# A nanobody against a DUF2958 domain-containing protein

The target, a DUF2958 domain-containing protein from Bacteroidales: MELLTEEIISKFENHPIGSQAGKGLEAEVLVKYFNPCGAGTWLITEAEREGDDWRLFGFCHIFEWEWGYLMLSDLEAIQLPFGLTIERDLYTTKRYVRDFISTDK

The starting binder, a 118-residue nanobody: EVQLVESGGGLVQPGRSLTLSCAASGFTFSDATMGWYRQAPGKQRELVAAIVGYLIKYADSVKGRFTISRDNAKNSIYLQMNSLRPEDTALYYCAAGDARRLSDDLYWGQGTQVTVSS

Modelled complex:
Amino acid sequence: MELLTEEIISKFENHPIGSQAGKGLEAEVLVKYFNPCGAGTWLITEAEREGDDWRLFGFCHIFEWEWGYLMLSDLEAIQLPFGLTIERDLYTTKRYVRDFISTDK
Amino acid sequence: EVQLVESGGGLVQPGRSLTLSCAASGFTFSDATMGWYRQAPGKQRELVAAIVGYLIKYADSVKGRFTISRDNAKNSIYLQMNSLRPEDTALYYCAAGDARRLSDDLYWGQGTQVTVSS
Repeated sequence: MELLTEEIISKFENHPIGSQAGKGLEAEVLVKYFNPCGAGTWLITEAEREGDDWRLFGFCHIFEWEWGYLMLSDLEAIQLPFGLTIERDLYTTKRYVRDFISTDK
Repeated sequence: EVQLVESGGGLVQPGRSLTLSCAASGFTFSDATMGWYRQAPGKQRELVAAIVGYLIKYADSVKGRFTISRDNAKNSIYLQMNSLRPEDTALYYCAAGDARRLSDDLYWGQGTQVTVSS
């Protein structure tokens, strides 16, 4: 699955690194990437071009939720079982980081 | 210890059907990413089908003829093989991934032989 589309590039260009500083869980999620095979969710809130790549910042979960940086190419390089790769969430209407991590009660 | 035990292979005529089963133990089945590979003599092992949550993936050569399914109560996956062809002759392996890791490592069964010949 392609991790980058023209729509996503537009969102990235409008939300450079630092653009949502201080928002915490109120930050807008530009794209959700996830491992379809299990652990791994990346809620991207800020991004910046770095050569032919993108430096991403977001709220990420493998073992625990944490804020951090990664390169788009790092996600593109992940190999998963059965020839699968990291995917984009195409179906959510959630918008803010708090919406993606909230428990239903 | 992870164990995968395949069954249901055999000798069948072209155009007939078989159902393969894989019983799994030694891990949390409902979280498992599972699938079927096959290896014909002199060829590399190739993906046939995978079931990953609600995602199902098939090799192009089996689409529309093979169906993968999962029964969590029996800790099993199945491969329904319809309209079998001589080219489907292979040793069929059950495989499982570890849902807790970002890894393409697989656990393997011992395989079950499927032979399609007239």

The site is made mostly of target loops. Target Phe82 rests against binder Thr33, Tyr37, Leu47, Ala50 and Leu106, which come from the framework and all three binding loops (CDR1, CDR2 and CDR3). Nearby, CDR2 covers target Cys37 and Leu84, while CDR3 reaches target Ala39, Trp42, Gln79 and Leu80. Numbering runs sequentially along each chain and follows no antibody scheme.

All structures and binding effects described here are computed predictions, not laboratory measurements. Each step makes one or two replacements in the current lead, the best binder so far.

## CDR2 beside target Phe82 and Leu84

Step 1 changes Val52 to Met, and predicted binding diminishes. Valine lies against target Cys37 and Leu84, whereas the variant cannot be placed reliably on the target. The longer methionine may fit poorly in a space suited to a compact side chain. Val52 stays.

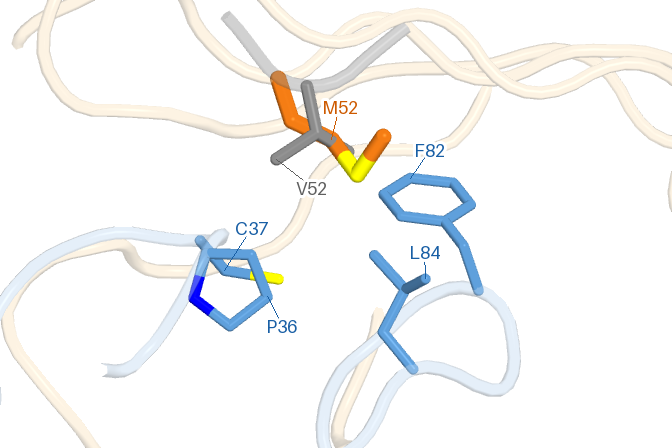
Val52 to Met near target Pro36, Cys37, Phe82 and Leu84, with the old side chain gray, the new one orange and target residues blue. Here and below, any dashes link polar atoms that lie close in one sampled model; only those that persist from model to model count as bonds in the text.

With Lys57 to Ala in step 2, the binder is predicted to grip the target far worse. Lysine donates a hydrogen bond to the backbone of target Phe82, which alanine's methyl group cannot do. No convincing complex emerges, suggesting that this bond helps position the binder. Lys57 is retained.

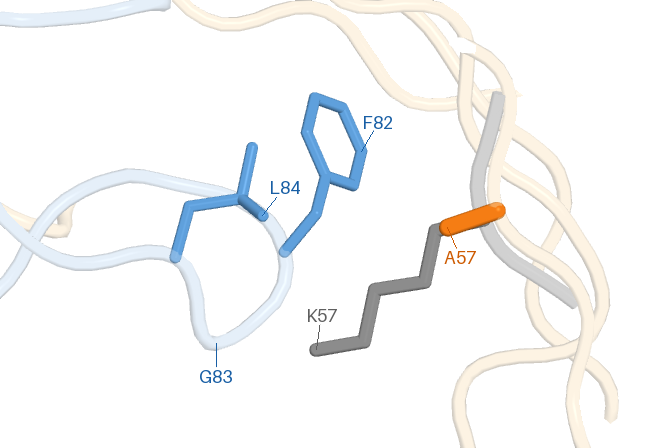
Lys57 to Ala, overlaid on the earlier design's pose, with target Phe82, Gly83 and Leu84.

## CDR3 and its neighbors

In step 3, the Asp104 to Asn variant is expected to perform better against the target than the current lead. Both side chains rest on target Gln79 and Leu80, so the contacts alone do not explain the gain. A neutral amide may be easier to shield from water than a charged carboxylate. Asn104 is carried forward.

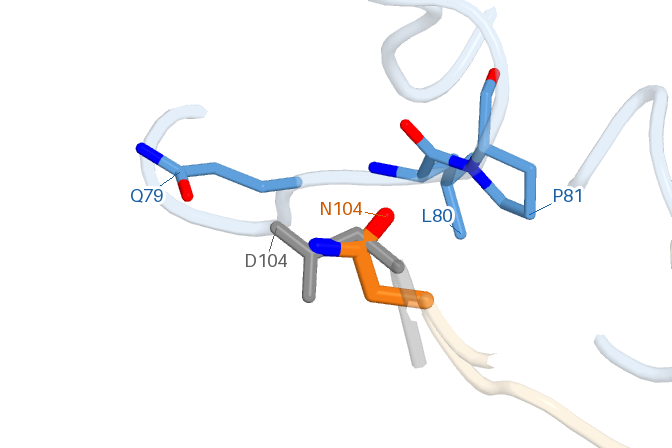
Asp104 to Asn beside target Gln79, Leu80 and Pro81.

Step 4 pairs Gly35 to Ser with Ser103 to Ala, which likely disfavors complex formation strongly. Beforehand, Gly35 in CDR1 only grazes target Phe82, and Ser103 brushes target Leu80 and Pro81. Afterward, the binder's placement is uncertain. A side chain at position 35 might crowd the phenylalanine ring, but the two effects cannot be separated, and both replacements are dropped.

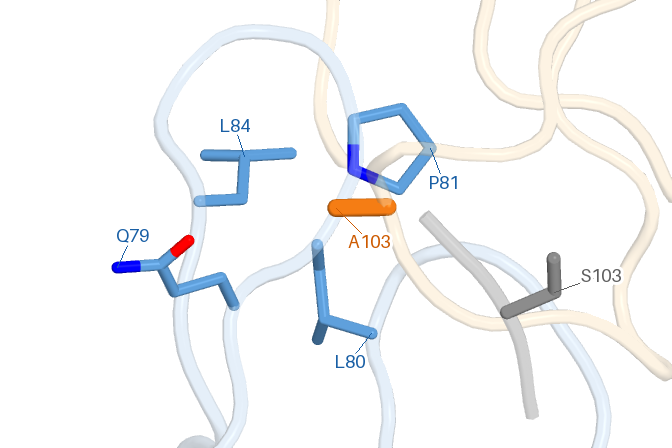
Ser103 to Ala, overlaid on the earlier design's pose, with target Gln79, Leu80, Pro81 and Leu84.

In step 5's Leu102 to Arg variant, the modelled association with the target is far weaker than in the current lead. Leucine sits on a largely hydrophobic patch of target Asn35, Trp42, Ile62 and Ile78. The variant has no dependable docking position, plausibly because a charged group suits that patch poorly and nothing compensates for the lost packing. The lead is unchanged.

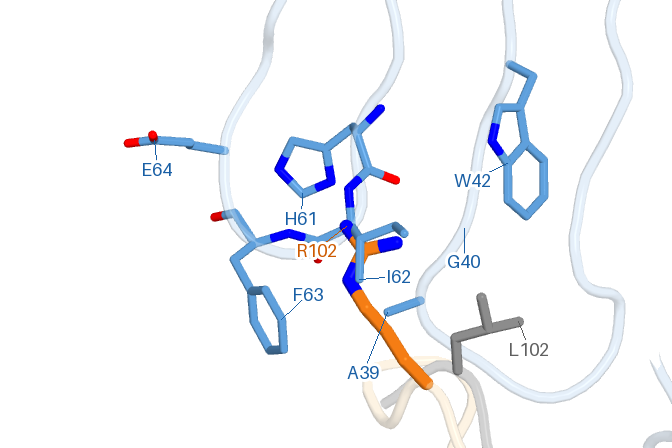
Leu102 to Arg, overlaid on the earlier design's pose, with target residues including Trp42, Ile62 and Glu64.

Step 6 changes Ala99 to Pro and Arg100 to Asp, and predicted binding falls sharply. Binder Ala99 shares a backbone hydrogen bond with target Ala39, which Arg100 hardly reaches. The variant yields no trustworthy complex. Proline restricts the backbone and lacks an amide hydrogen, while aspartate reverses a charge, so either could unsettle the loop. Neither is kept.

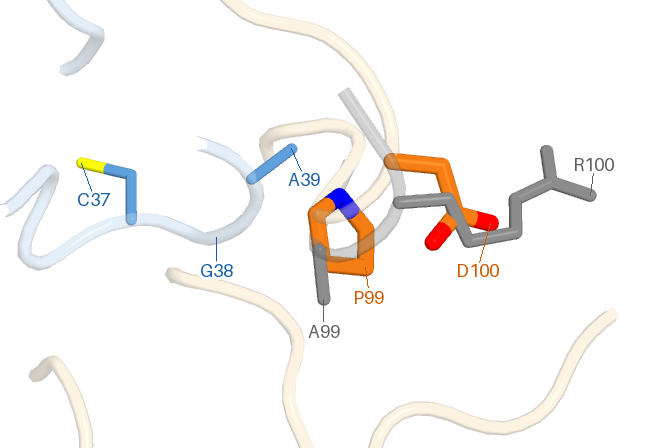
Ala99 to Pro and Arg100 to Asp near target Cys37, Gly38 and Ala39.

With Lys57 to Glu and Asn104 to Val in step 7, the binder's computed grip is far worse. In the current lead, Lys57 hydrogen-bonds to the backbone of target Gly83, and Asn104 lies against target Gln79 and Leu80. The new contacts are too uncertain to read. Glutamate cannot donate lysine's hydrogen bond, which would echo step 2, although valine may also contribute. The pair is discarded.

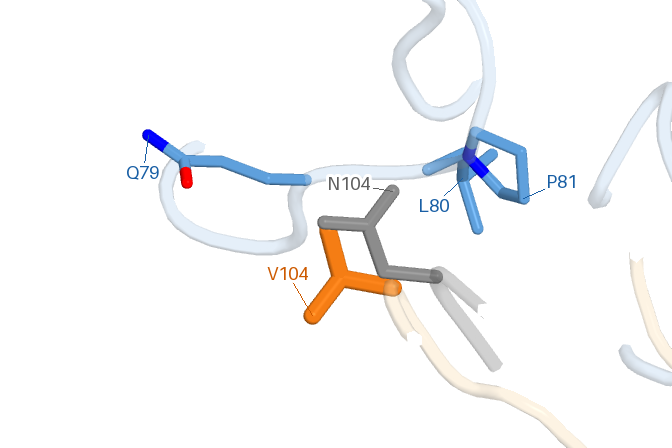
Asn104 to Val beside target Gln79, Leu80 and Pro81.

In step 8, the variant combining Gly97 to His with Leu102 to Arg is predicted to perform better than the current lead. Gly97 only skims target Pro81 and Phe82, whereas histidine settles against Pro81, a common pairing for an aromatic ring. Arg102 gives up leucine's hydrophobic patch and finds no lasting partner.

The interface shifts elsewhere too. Binder Leu55 gains contact with target Pro36 and Glu87, and Asn104 trades packing against target Gln79 for a hydrogen bond to its backbone. Binder Val52 leaves target Leu84, and Ala99 loses its bond to target Ala39.

This variant differs from that of step 5 only by His97, so histidine accounts for the turnaround, perhaps by supporting an arrangement that no longer needs Leu102. Whether arginine helps here is unknown, since His97 is not tried alone. Both replacements are carried forward.

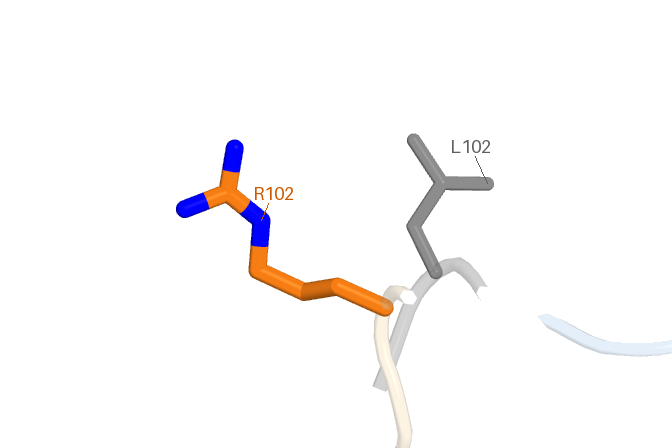
Leu102 to Arg, with the old binder overlaid on the new pose and no target residue close enough to draw.

## CDR1 and CDR2 around target Cys37 and Tyr91

Step 9 combines Tyr54 to Arg with Ser103 to Thr, which likely leaves complex formation about the same. Tyrosine leans on target Tyr91, while arginine only just reaches it. Binder position 103, in CDR3, has no consistent contact with either side chain. The current lead stands.

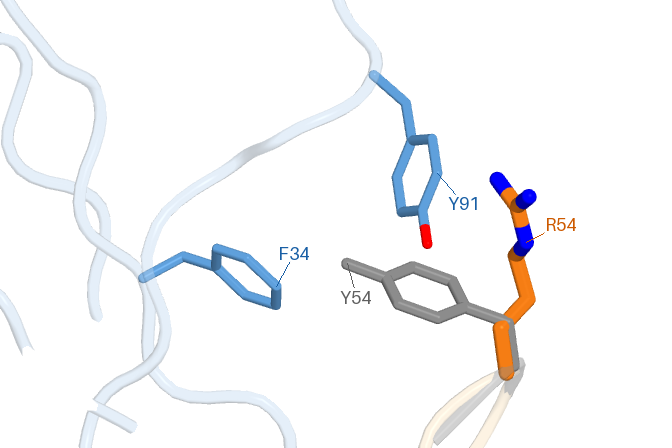
Tyr54 to Arg near target Phe34 and Tyr91.

In step 10's Thr33 to Phe variant, predicted binding is far weaker than in the current lead. Threonine fits against target Cys37 and Phe82, and with phenylalanine there is no well-defined complex. The large ring probably needs more room than this central position offers, so Thr33 stays.

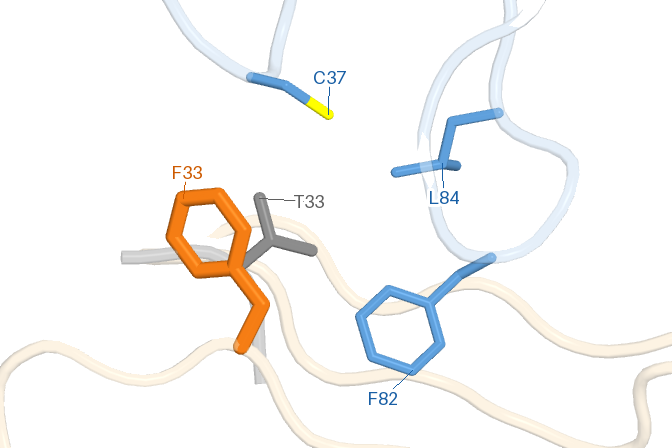
Thr33 to Phe beside target Cys37, Phe82 and Leu84.

Step 11 changes Tyr54 to Arg alone, and computed binding is essentially preserved. Here arginine lies against target Tyr91, as tyrosine does, and its flat guanidinium group is chemically suited to an aromatic neighbor. Together with step 9, this suggests that the exact contact matters little. The lead keeps Tyr54.

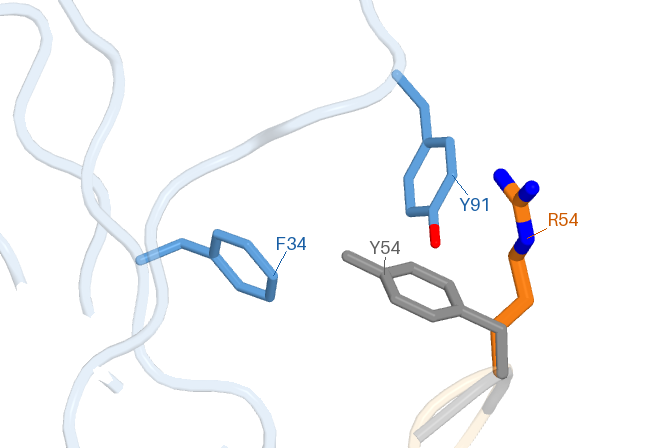
Tyr54 to Arg with target Phe34 and Tyr91.

With Thr33 to Leu in step 12, the binder is expected to grip the target far worse. Threonine's packing against target Cys37 and Phe82 gives way to an uncertain placement. Leucine and phenylalanine are both larger than threonine and lack its hydroxyl and beta branch, so size, polarity or shape could explain both losses. Thr33 again remains.

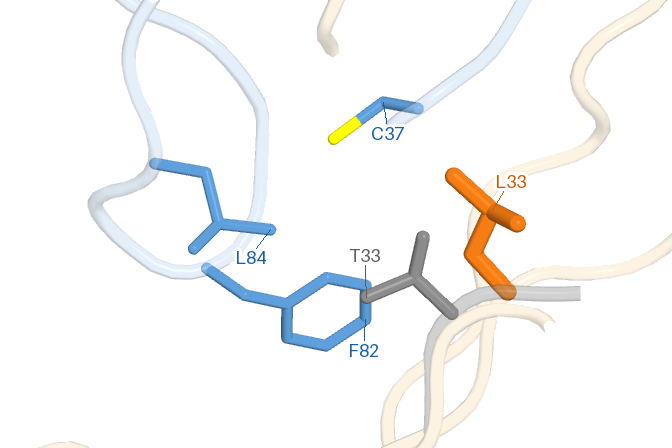
Thr33 to Leu beside target Cys37, Phe82 and Leu84.

In step 13, the Lys57 to Thr variant is predicted to perform far worse than the current lead. Lysine now both hydrogen-bonds to the backbone of target Gly83 and lies along target Leu84. The variant settles into no reliable position and is set aside. Threonine can donate a hydrogen bond, but it probably lacks the reach or positive charge needed here.

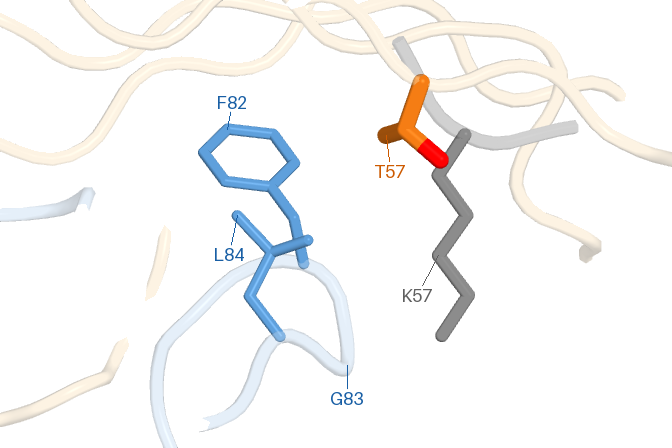
Lys57 to Thr near target Phe82, Gly83 and Leu84.

Step 14, Leu55 to Ile, likely favors complex formation. Leucine touches target Pro36, Leu84 and Glu87. Isoleucine keeps Pro36 and Glu87 but exchanges Leu84 for Phe34, on a target strand. The two side chains are equal in size and both hydrophobic, so the gain presumably comes from a better fit when the branch moves closer to the backbone. Ile55 joins the lead.

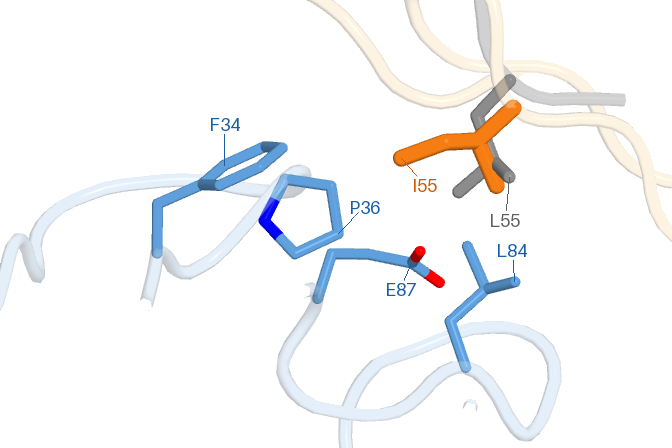
Leu55 to Ile among target Phe34, Pro36, Leu84 and Glu87.

## The flanks of CDR3 and CDR1

In step 15's Arg100 to Glu variant, modelled binding is about as strong as in the current lead. Neither side chain holds a steady contact with the target, which may be why even a charge reversal is tolerated. Arg100 stays.

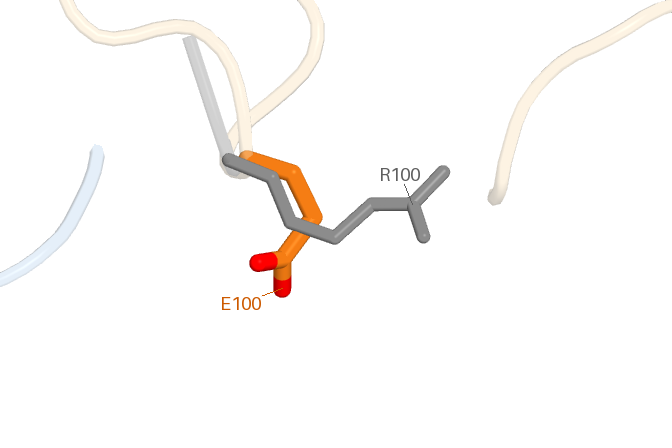
Arg100 to Glu, with no target residue close enough to draw.

Step 16 changes Asp31 to Ile, and predicted binding is roughly preserved. This CDR1 position has no persistent target partner before or after, so the added hydrophobic surface appears to have nothing to cover. The replacement is not adopted.

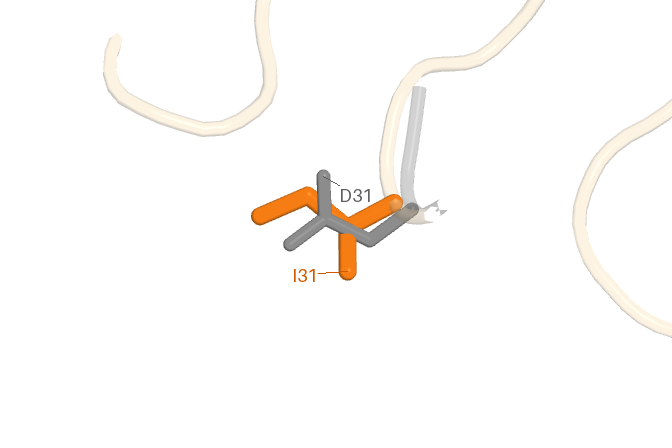
Asp31 to Ile, with no target residue near enough to show.

With Arg101 to Lys in step 17, the binder is expected to grip the target about the same. The positive charge is conserved, and neither residue engages the target consistently. The lead retains Arg101.

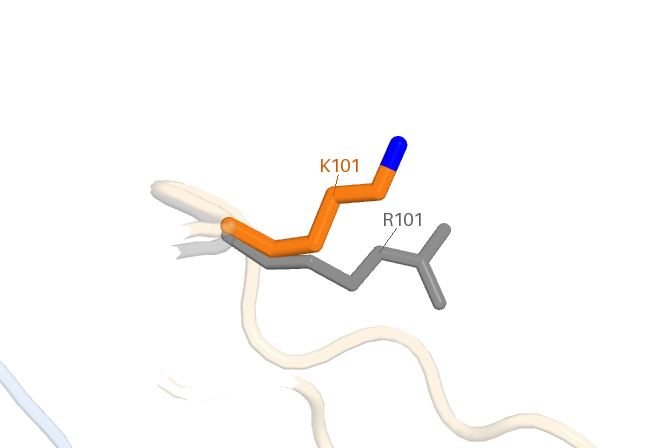
Arg101 to Lys, with no target residue within drawing range.

## The whole interface

The best design overall is the lead from step 14, carrying Leu55 to Ile, Gly97 to His, Leu102 to Arg and Asp104 to Asn. It is predicted to bind far better than the starting nanobody, although confidence in its modelled interface is only moderate.

Its sequence: EVQLVESGGGLVQPGRSLTLSCAASGFTFSDATMGWYRQAPGKQRELVAAIVGYIIKYADSVKGRFTISRDNAKNSIYLQMNSLRPEDTALYYCAAHDARRRSNDLYWGQGTQVTVSS

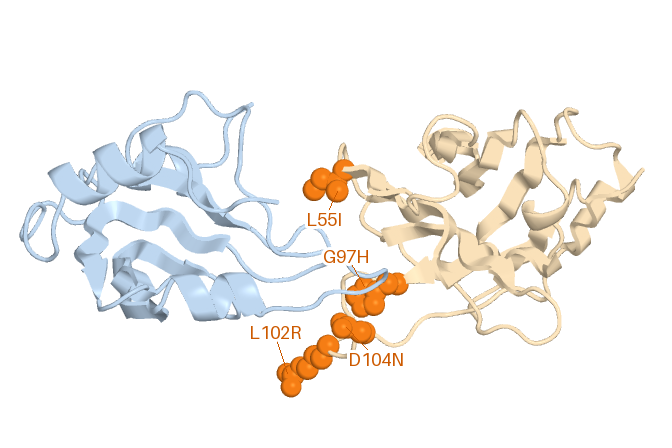
The whole final complex, with the target pale blue, the binder pale orange and side chains that differ from the start as orange spheres.

The predictions favor a binder that cradles target Phe82 in a mostly hydrophobic pocket, formed here by Thr33, Tyr37, Leu47, Ala50, Ala95 and Leu106. Along the same target loop, they favor a long, positive hydrogen-bond donor, Lys57, at the backbone of target Gly83, and a neutral amide, Asn104, at the backbone of target Gln79. Between these, the ring of binder His97 rests on target Pro81, a benefit seen alongside Arg102. Against target Pro36, the preferred side chains are the beta-branched, hydrophobic Val52 and Ile55, with Ile55 also reaching target Phe34.

The predictions argue against larger side chains at binder positions 33 and 52, against shortening Lys57 or removing its positive charge, and against giving up the packing of Leu102 without support elsewhere. Ser35 with Ala103, and Pro99 with Asp100, are disfavored as pairs in the lead where they are tried. The replacements at binder positions 31, 54, 100 and 101 make little predicted difference in the later leads, so the computed gains lie chiefly in a close fit around target Pro36 and the loop from Gln79 to Leu84.